# Redesigning a nanobody against a TfoX domain protein

The target is a TfoX C-terminal domain-containing protein from Pseudomonadota.

Target sequence: MAAENGRLFPGIGPKSGEMLRAAGITSLPQFRELGSVRAYVMVKRAARENPSLNFKPSLNFLWGLEGLLTGEHWRDIAKNERTSLLLALEEAERNRSSS

Starting nanobody, numbered sequentially along the chain: QVQLVESGGGLVQAGGSLRLSCAASGFTSSIEVMGWYRQAPGKEREFVAAINWSGGSTYYADSVKGRFTISRDNAKNTVYLQMNSLKPEDTAVYYCAVLTYSEGPDPYLKTYWGQGTQVTVSS

Here is the predicted structure of the unmutated complex.
């Protein structure tokens, strides 16, 4: 299970892949179409609705999702893309009807 | 108690300038971003400009680039928006915004809004 989740989303940890699947994101092409911010919001909602998942997505999780899209290391994302991703996150959460 | 105090709005002719200010107080979480959004009648609130609080990097909506300048005074926890070459399309209520990251019961990003200041640009 953990290894299968890592194979579906190479470059992120198996818990993160599990959370993407729990949010209904089941393939890399689907994830690429959604983007990191929308995927993050979907995972946050899934974790809120199902506490048994025992997952509280941090900003490091968001940096990791963006790194999956760009190939950059999450530390570089956190340094160089922080503000633009936070602004995009604010917009996504303000609209609440994210799809 | 968190407070955002906005000032500097008003009525101005097209081509004119205004300077908005927003002073933030009462924040216990680290401020990540301060910025400005605006809402015209019958429209959704839209992003205008933002500044990364610690590093000072600035971000602008395409519609205001080259005309508006955001700046900060970290010692006063105050953000400014210099608005030049104003157009009637800039008419809106302008809202100060503060984005914080919190790990508490609202665990991640939290946005605080000012009450807004009216900017009216006559043609």
């Amino acid at each position: 299970m953990a290894a299968e989740n890592g194979r579906l989303f190479p470059g992120i940890g198996p818990k993160s892949g599990e959370m993407l699947r729990a949010a209904g994101i089941t393939s890399l092409p689907q994830f690429r179409e959604l983007g990191s911010v929308r995927a993050y919001v979907m995972v946050k909602r899934a974790a809120r609705e199902n506490p048994s998942l025992n997952f509280k997505p941090s900003l490091n999780f968001l940096w990791g999702l963006e790194g999956l899209l760009t190939g950059e290391h999450w530390r570089d994302i956190a340094k160089n893309e922080r503000t633009s991703l936070l602004l995009a996150l604010e917009e996504a959460e303000r609209n609440r009807s994210s799809s | 108690q968190v407070q955002l105090v906005e000032s500097g709005g008003g009525l101005v002719q097209a081509g004119g300038s205004l300077r908005l200010s927003c002073a933030a107080s009462g924040f216990t979480s680290s401020i990540e971003v301060m910025g400005w959004y605006r809402q015209a009648p019958g429209k959704e609130r839209e992003f205008v400009a933002a500044i990364n609080w610690s590093g000072g990097s600035t971000y602008y909506a395409d519609s205001v680039k080259g005309r508006f300048t955001i700046s900060r005074d970290n010692a006063k926890n105050t953000v400014y928006l210099q608005m030049n070459s104003l157009k009637p399309e800039d008419t809106a209520v302008y809202y100060c915004a503060v984005l914080t990251y919190s790990e508490g019961p609202d665990p991640y990003l939290k946005t605080y809004w000012g009450q807004g200041t009216q900017v009216t640009v006559s043609s």

Nothing here is measured in a lab: every structure and outcome is a computed prediction.

1. Do the nanobody substitutions A50→S, Y108→R and L109→F help or harm binding? They are predicted to harm it badly. In the starting design, A50 in CDR2 rests on target L87. In CDR3, Y108 lies against target K44 and P57, and L109 against target L86, L89 and E90. The variant has no reliable pose, so we cannot tell which change disrupts this largely nonpolar packing.

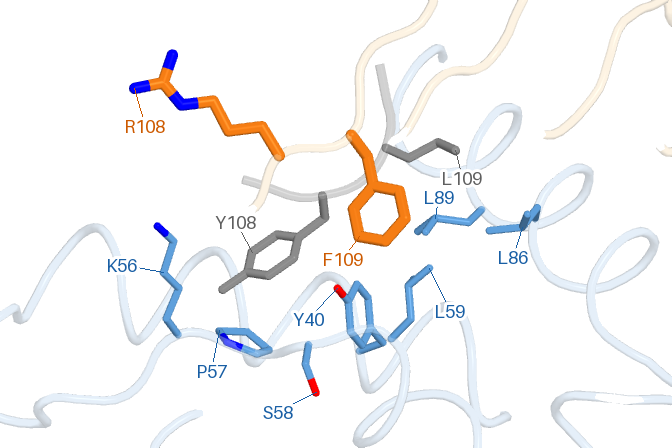
L109→F and Y108→R laid onto the earlier pose near target P57, L59, L86 and L89, with old side chains gray, new ones orange and target residues blue. Throughout, dashed lines are the polar contacts of just the one model drawn; some don't hold up in repeat predictions, and the text doesn't count them.

2. Does binding rise after Y101→R in CDR3? No, predicted binding stays about flat. The tyrosine leans on target L59, whereas the arginine sits near the like charge of target R82. Elsewhere, the binder's Y37 loses its hydrogen bond to target E90, while its P105 gains a backbone hydrogen bond to target N60. The shifts may roughly cancel, and the starting design stays.

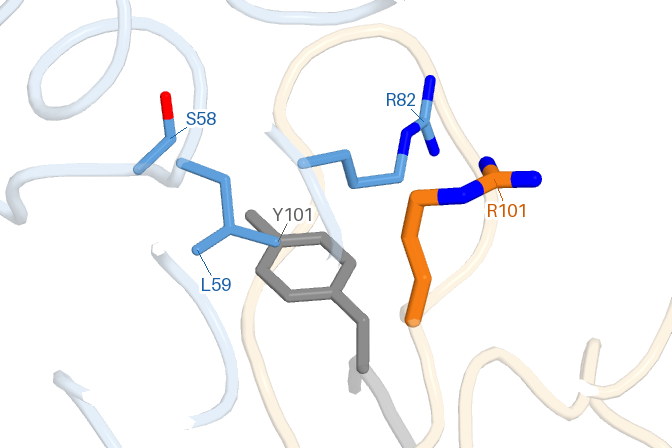
Y101→R beside target S58, L59 and R82.

3. Does V33→I in CDR1 bind more poorly than the running best, or more strongly? More strongly, by prediction. Valine only grazes target T83 and L87, while isoleucine settles against both and against L86. Its extra carbon probably fills a gap over this greasy stretch of helix. The binder's P107 loses contact with target K56, but I33 is carried forward.

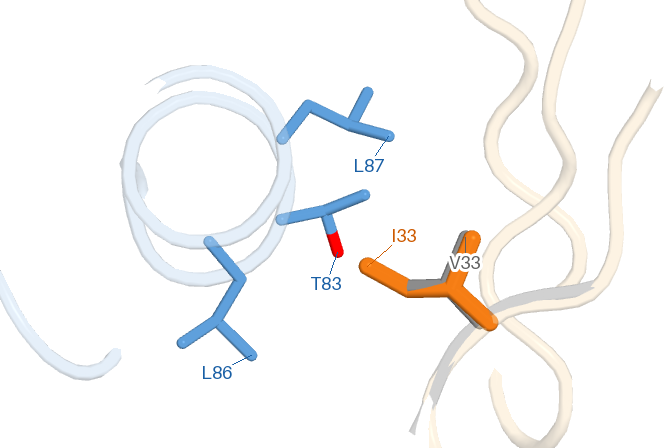
V33→I with target T83, L86 and L87.

4. Would Y59→Q, L99→S and D106→W be a gain or a loss? A large predicted loss. In the running best, the CDR2 residue Y59 covers target T83, S84 and L87. In CDR3, L99 meets target E90 and D106 brushes target K56. Two packing residues become more polar and a small acid becomes bulky, but with no dependable pose the blame cannot be divided.

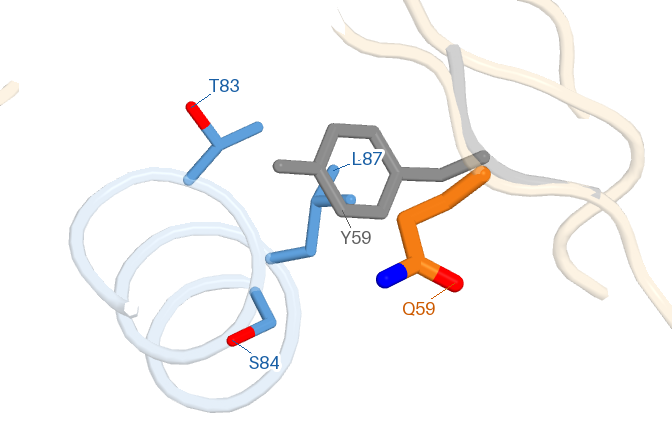
Y59→Q laid onto the earlier pose near target T83, S84 and L87.

5. Does the binder gain or lose affinity with Y59→L alone? It loses predicted affinity. Leucine keeps the contact with target S84 but misses T83 and L87, suggesting that the ring's breadth matters. Although CDR3 picks up contacts, the framework residues Y37 and R45 lose their hydrogen bonds to target E90 and R94. Tyrosine stays.

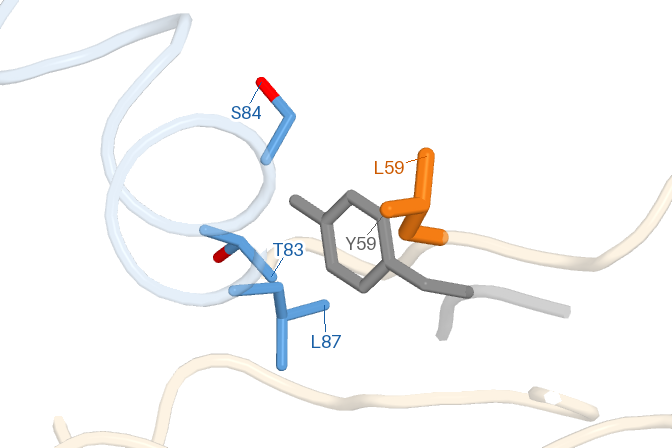
Y59→L against target T83, S84 and L87.

6. Do I33→F, Y101→K and P105→S help or harm? The prediction is severe harm. Beforehand, I33 fits against target T83, L86 and L87, Y101 touches target L59, and the backbone of P105 hydrogen-bonds to target K56. A ring might crowd the helix, and losing proline might loosen CDR3, but no trustworthy pose emerges to check either idea.

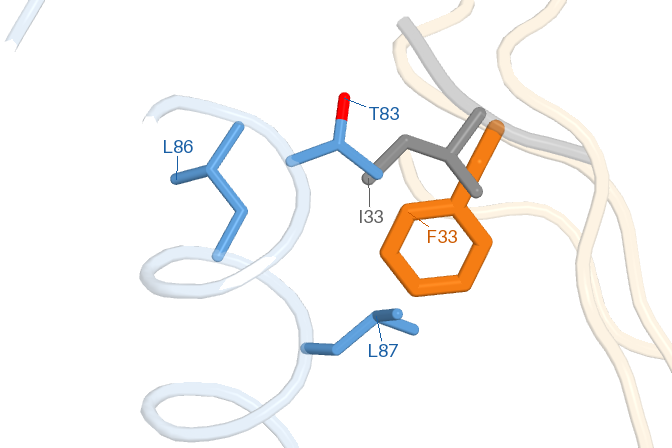
I33→F near target T83, L86 and L87.

7. Does binding rise after Y101→F? No, it is predicted to fall. Phenylalanine lacks only tyrosine's hydroxyl and still lies against target L59. The visible loss is elsewhere, between the binder's E32 and target L86, so the contacts explain little. The running best keeps Y101.

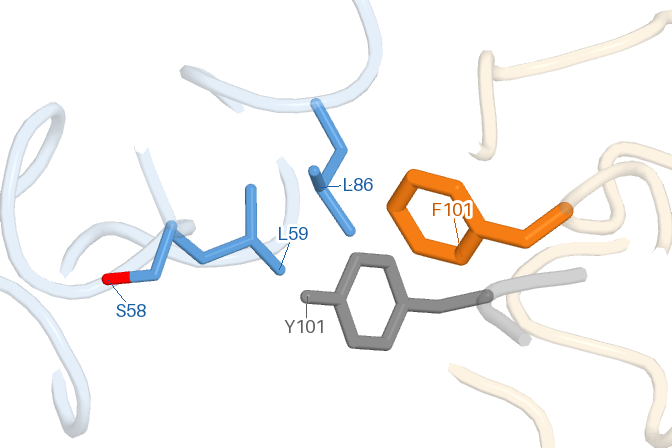
Y101→F beside target S58, L59 and L86.

8. Is a variant with E32→D, L99→I and Y101→V a weaker or a stronger binder? A stronger one, in the prediction. In CDR1, the shorter D32 keeps the salt bridge to target R82 but gives up contact with L86. I99 meets target E90 as leucine did, and V101 only skims target L59, R82 and L86. Further along CDR3, D106 gains a salt bridge and P107 a backbone hydrogen bond, both to target K44. The loop may be better seated, though no single substitution can take the credit. All three are carried forward.

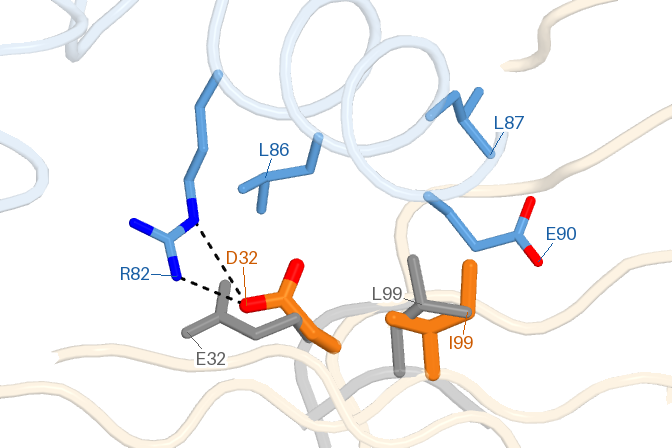
E32→D and L99→I with target R82, L86, L87 and E90.

9. Would T100→R, P105→E and D106→R, all in CDR3, be a gain or a loss? A heavy predicted loss. In the running best, T100 has no lasting target contact, P105 rests on target K56, and D106 pairs with target K44. Reversing that charge could turn attraction into repulsion, but this is a guess, given the simultaneous changes and the lack of a credible pose.

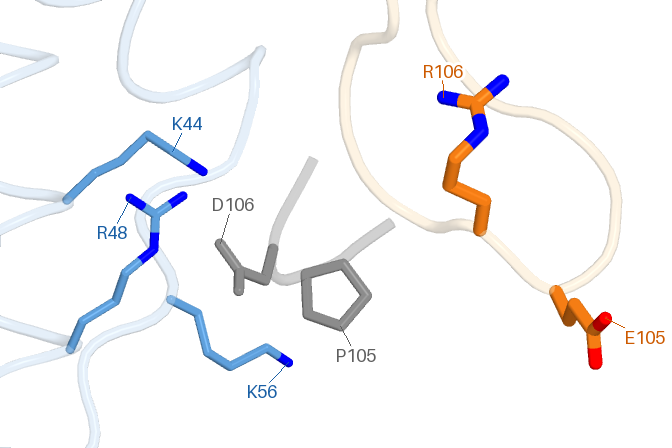
P105→E and D106→R laid onto the earlier pose near target K44, R48 and K56.

10. Does D106→F gain or lose affinity? Neither: predicted affinity is about the same. The salt bridge to target K44 gives way to a ring lying against target K44, A47, R48 and P57. Lysine and arginine have long nonpolar stems, so packing may compensate for the lost charge pair. D106 stays.

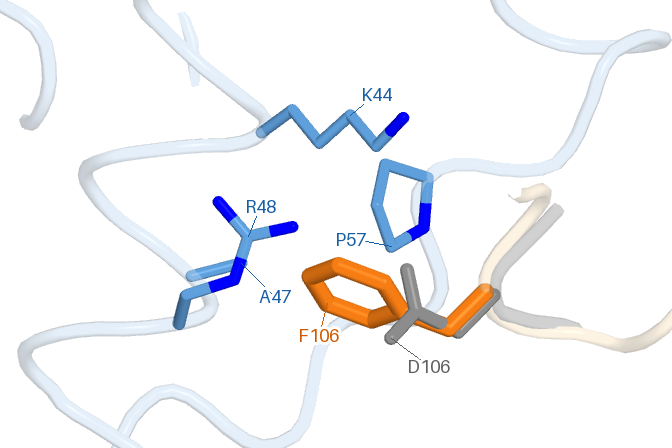
D106→F among target K44, A47, R48 and P57.

11. Does N52→S in CDR2 help or harm? Neither, really, as predicted binding hardly moves. Asparagine both touches target T83 and hydrogen-bonds to it, while the shorter serine only touches it. That bond appears to add little, and the running best is unchanged.

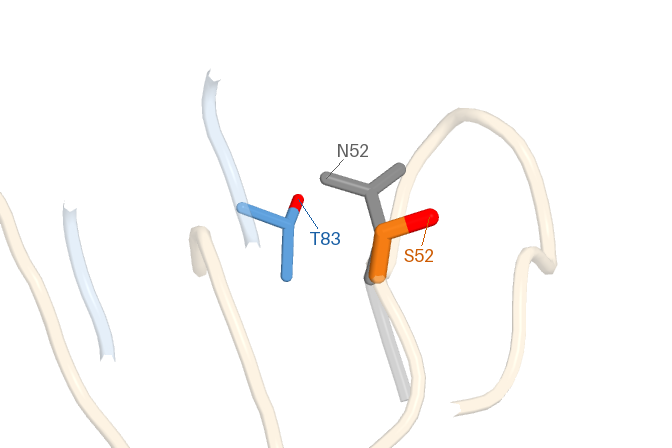
N52→S next to target T83.

12. Does binding rise after D32→T, I33→T and L109→F? No, it falls steeply in the prediction. Threonine removes the charge that pairs D32 with target R82, and makes position 33 smaller and more polar opposite target L86 and L87. L109, which meets target L86, L89 and E90, becomes a rigid ring. No reliable pose results. L109→F also features in round 1, but never alone, so its own effect is unknown.

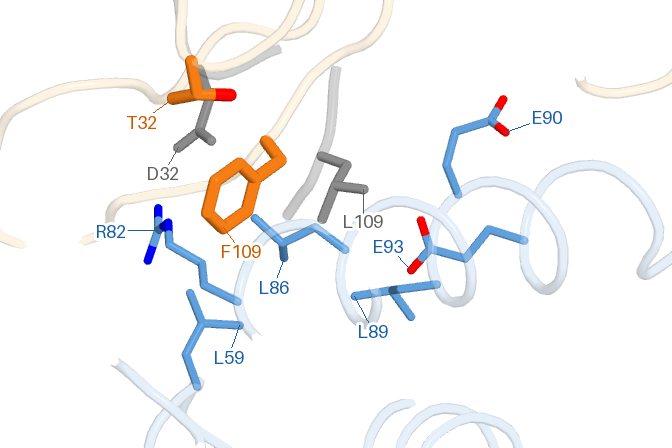
L109→F and D32→T laid onto the earlier pose near target R82, L86, L89 and E90.

13. Does L109→W bind more poorly than the running best, or more strongly? Predicted binding is comparable. Tryptophan keeps leucine's contacts with target L86, L89 and E90 and extends to target L59 and E93. Meanwhile, the binder's Y37 loses its hydrogen bond to target E90, and I99 loses its contact there. The bulk seems to cost about what it adds, so leucine stays.

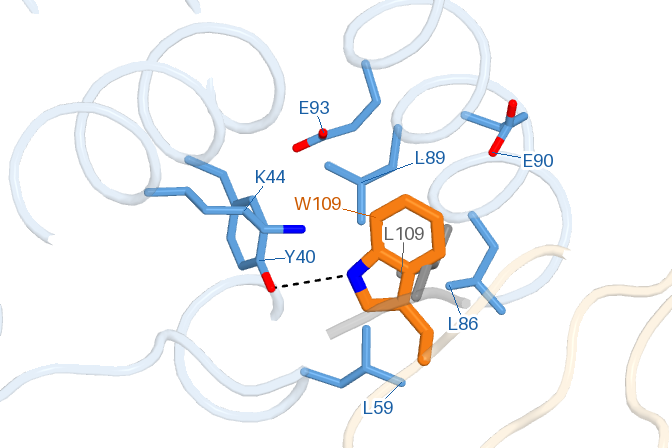
L109→W among target L59, L86, L89, E90 and E93, with the old binder laid onto the new pose.

14. Would L109→M be a gain or a loss? A predicted gain. Methionine retains target L86, L89 and E90 and also reaches target L59, this time with the hydrogen bond from the binder's Y37 intact. The binder's V101 also closes in on target L59, though a few CDR2 and CDR3 contacts fade. A slim, flexible chain plausibly bridges these leucines without upsetting E90's partners. M109 joins the running best.

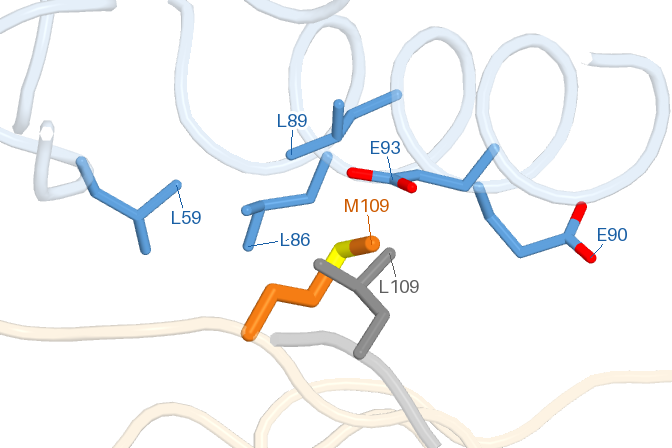
L109→M with target L59, L86, L89 and E90.

15. Is affinity gained or lost with N52→S, V101→Y and M109→R? It is lost, by a wide predicted margin. S52 drops the hydrogen bond to target T83, and Y101 touches target L59 and L86 as valine did. R109 forms a salt bridge with target E90 but abandons methionine's packing on the leucines. The binder's Y37 and P107 also lose hydrogen bonds to target E90 and L59. Since N52→S alone changes little in round 11, the arginine is a reasonable suspect, though it is not tested separately.

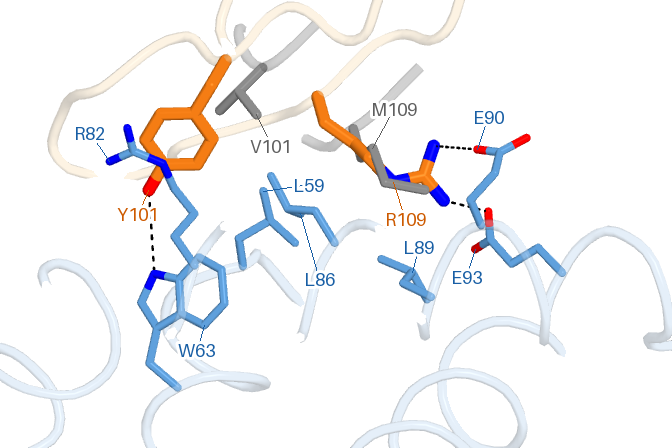
M109→R and V101→Y near target L59, R82, L86, L89 and E90.

16. Do D32→P, I33→M and Y108→S help or harm? They do great harm to predicted binding. In the running best, D32 pairs with target R82 and I33 sits on target T83, L86 and L87. Y108 hydrogen-bonds to the backbone of target K56 and lies along P57 and S58. Proline has no charge and serine lacks tyrosine's reach, but without a convincing pose the cause remains open.

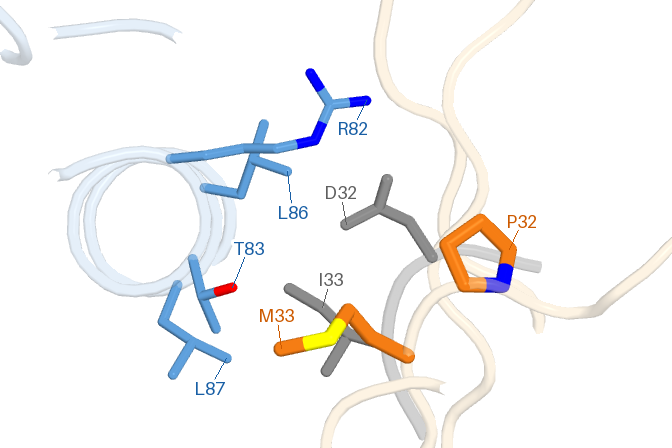
I33→M and D32→P laid onto the earlier pose near target R82, T83, L86 and L87.

17. Does binding rise after D32→Q, P105→D and Y108→V? No, predicted binding falls. Q32 touches target L86 but offers R82 a hydrogen bond in place of a salt bridge. D105 preserves proline's backbone hydrogen bond to target N60. V108 loses tyrosine's hold on the target's K56–S58 loop and merely grazes L59. The lost charge, the lost ring or both could be responsible, and none of the substitutions is kept.

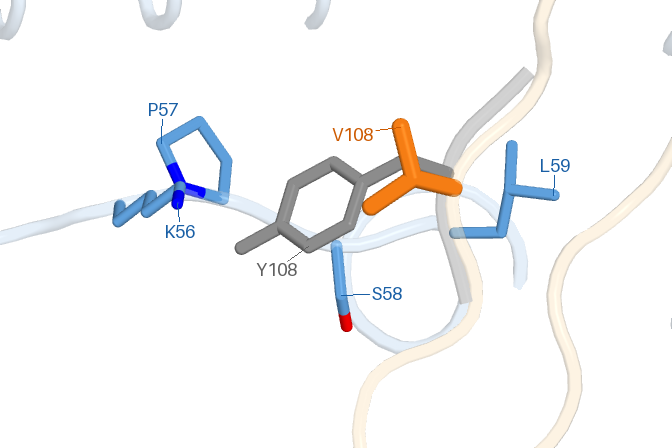
Y108→V beside target K56, P57, S58 and L59.

18. Is M109→T a weaker or a stronger binder than the running best? Weaker, by prediction. Threonine still touches target L59 but no longer reaches L86, L89 or E90. The binder's T111 gains a hydrogen bond to target E90, while Y37 loses its own. A short, polar side chain probably leaves this greasy patch underfilled, so methionine stays.

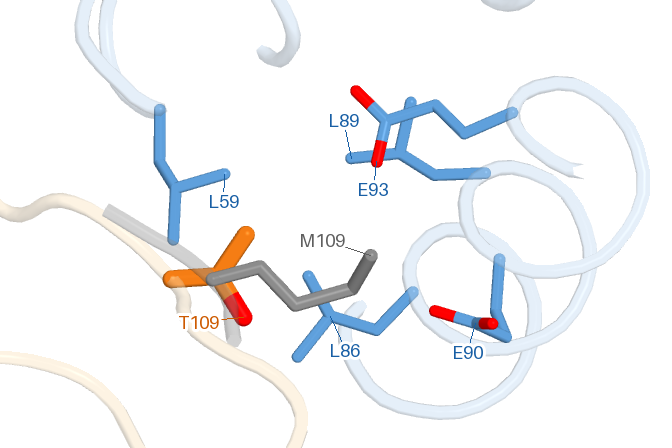
M109→T with target L59, L86, L89 and E90.

The overall best is the round 14 design, carrying E32→D, V33→I, L99→I, Y101→V and L109→M. Its interface is modelled with confidence, and its predicted binding is far better than the starting design's.

Final sequence: QVQLVESGGGLVQAGGSLRLSCAASGFTSSIDIMGWYRQAPGKEREFVAAINWSGGSTYYADSVKGRFTISRDNAKNTVYLQMNSLKPEDTAVYYCAVITVSEGPDPYMKTYWGQGTQVTVSS

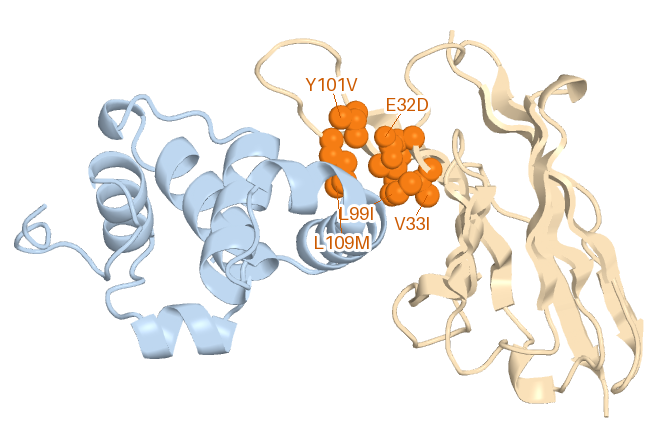
The final complex, with the target pale blue, the binder pale orange and the side chains that differ from the start as orange spheres.

So what does this target want? The predictions favor close nonpolar packing on its helical face around L86, L87 and L89, and on nearby L59. The clearest evidence is for isoleucine at binder position 33, a broad tyrosine at 59 and a long, flexible methionine at 109. The binder's F47, A50, I99, V101 and W113 add further packing.

Polar contacts surround that core in the best model: an acid at binder position 32 faces target R82, framework Y37 and R45 hydrogen-bond to target E90 and R94, and the binder's P105, P107 and Y108 hold the target's K56–N60 stretch. These look worth preserving, though none is tested by a lone substitution. Binder positions 52 and 106 appear more forgiving.

The predictions argue against shrinking the binder's Y59 or putting a short polar residue at 109, and more tentatively against a charge at 109 or removing the acid at 32 and the ring at 108. Extra bulk alone brings no predicted benefit at 106 or 109. What they favor is a side chain that fills the available space while leaving the surrounding contacts largely intact.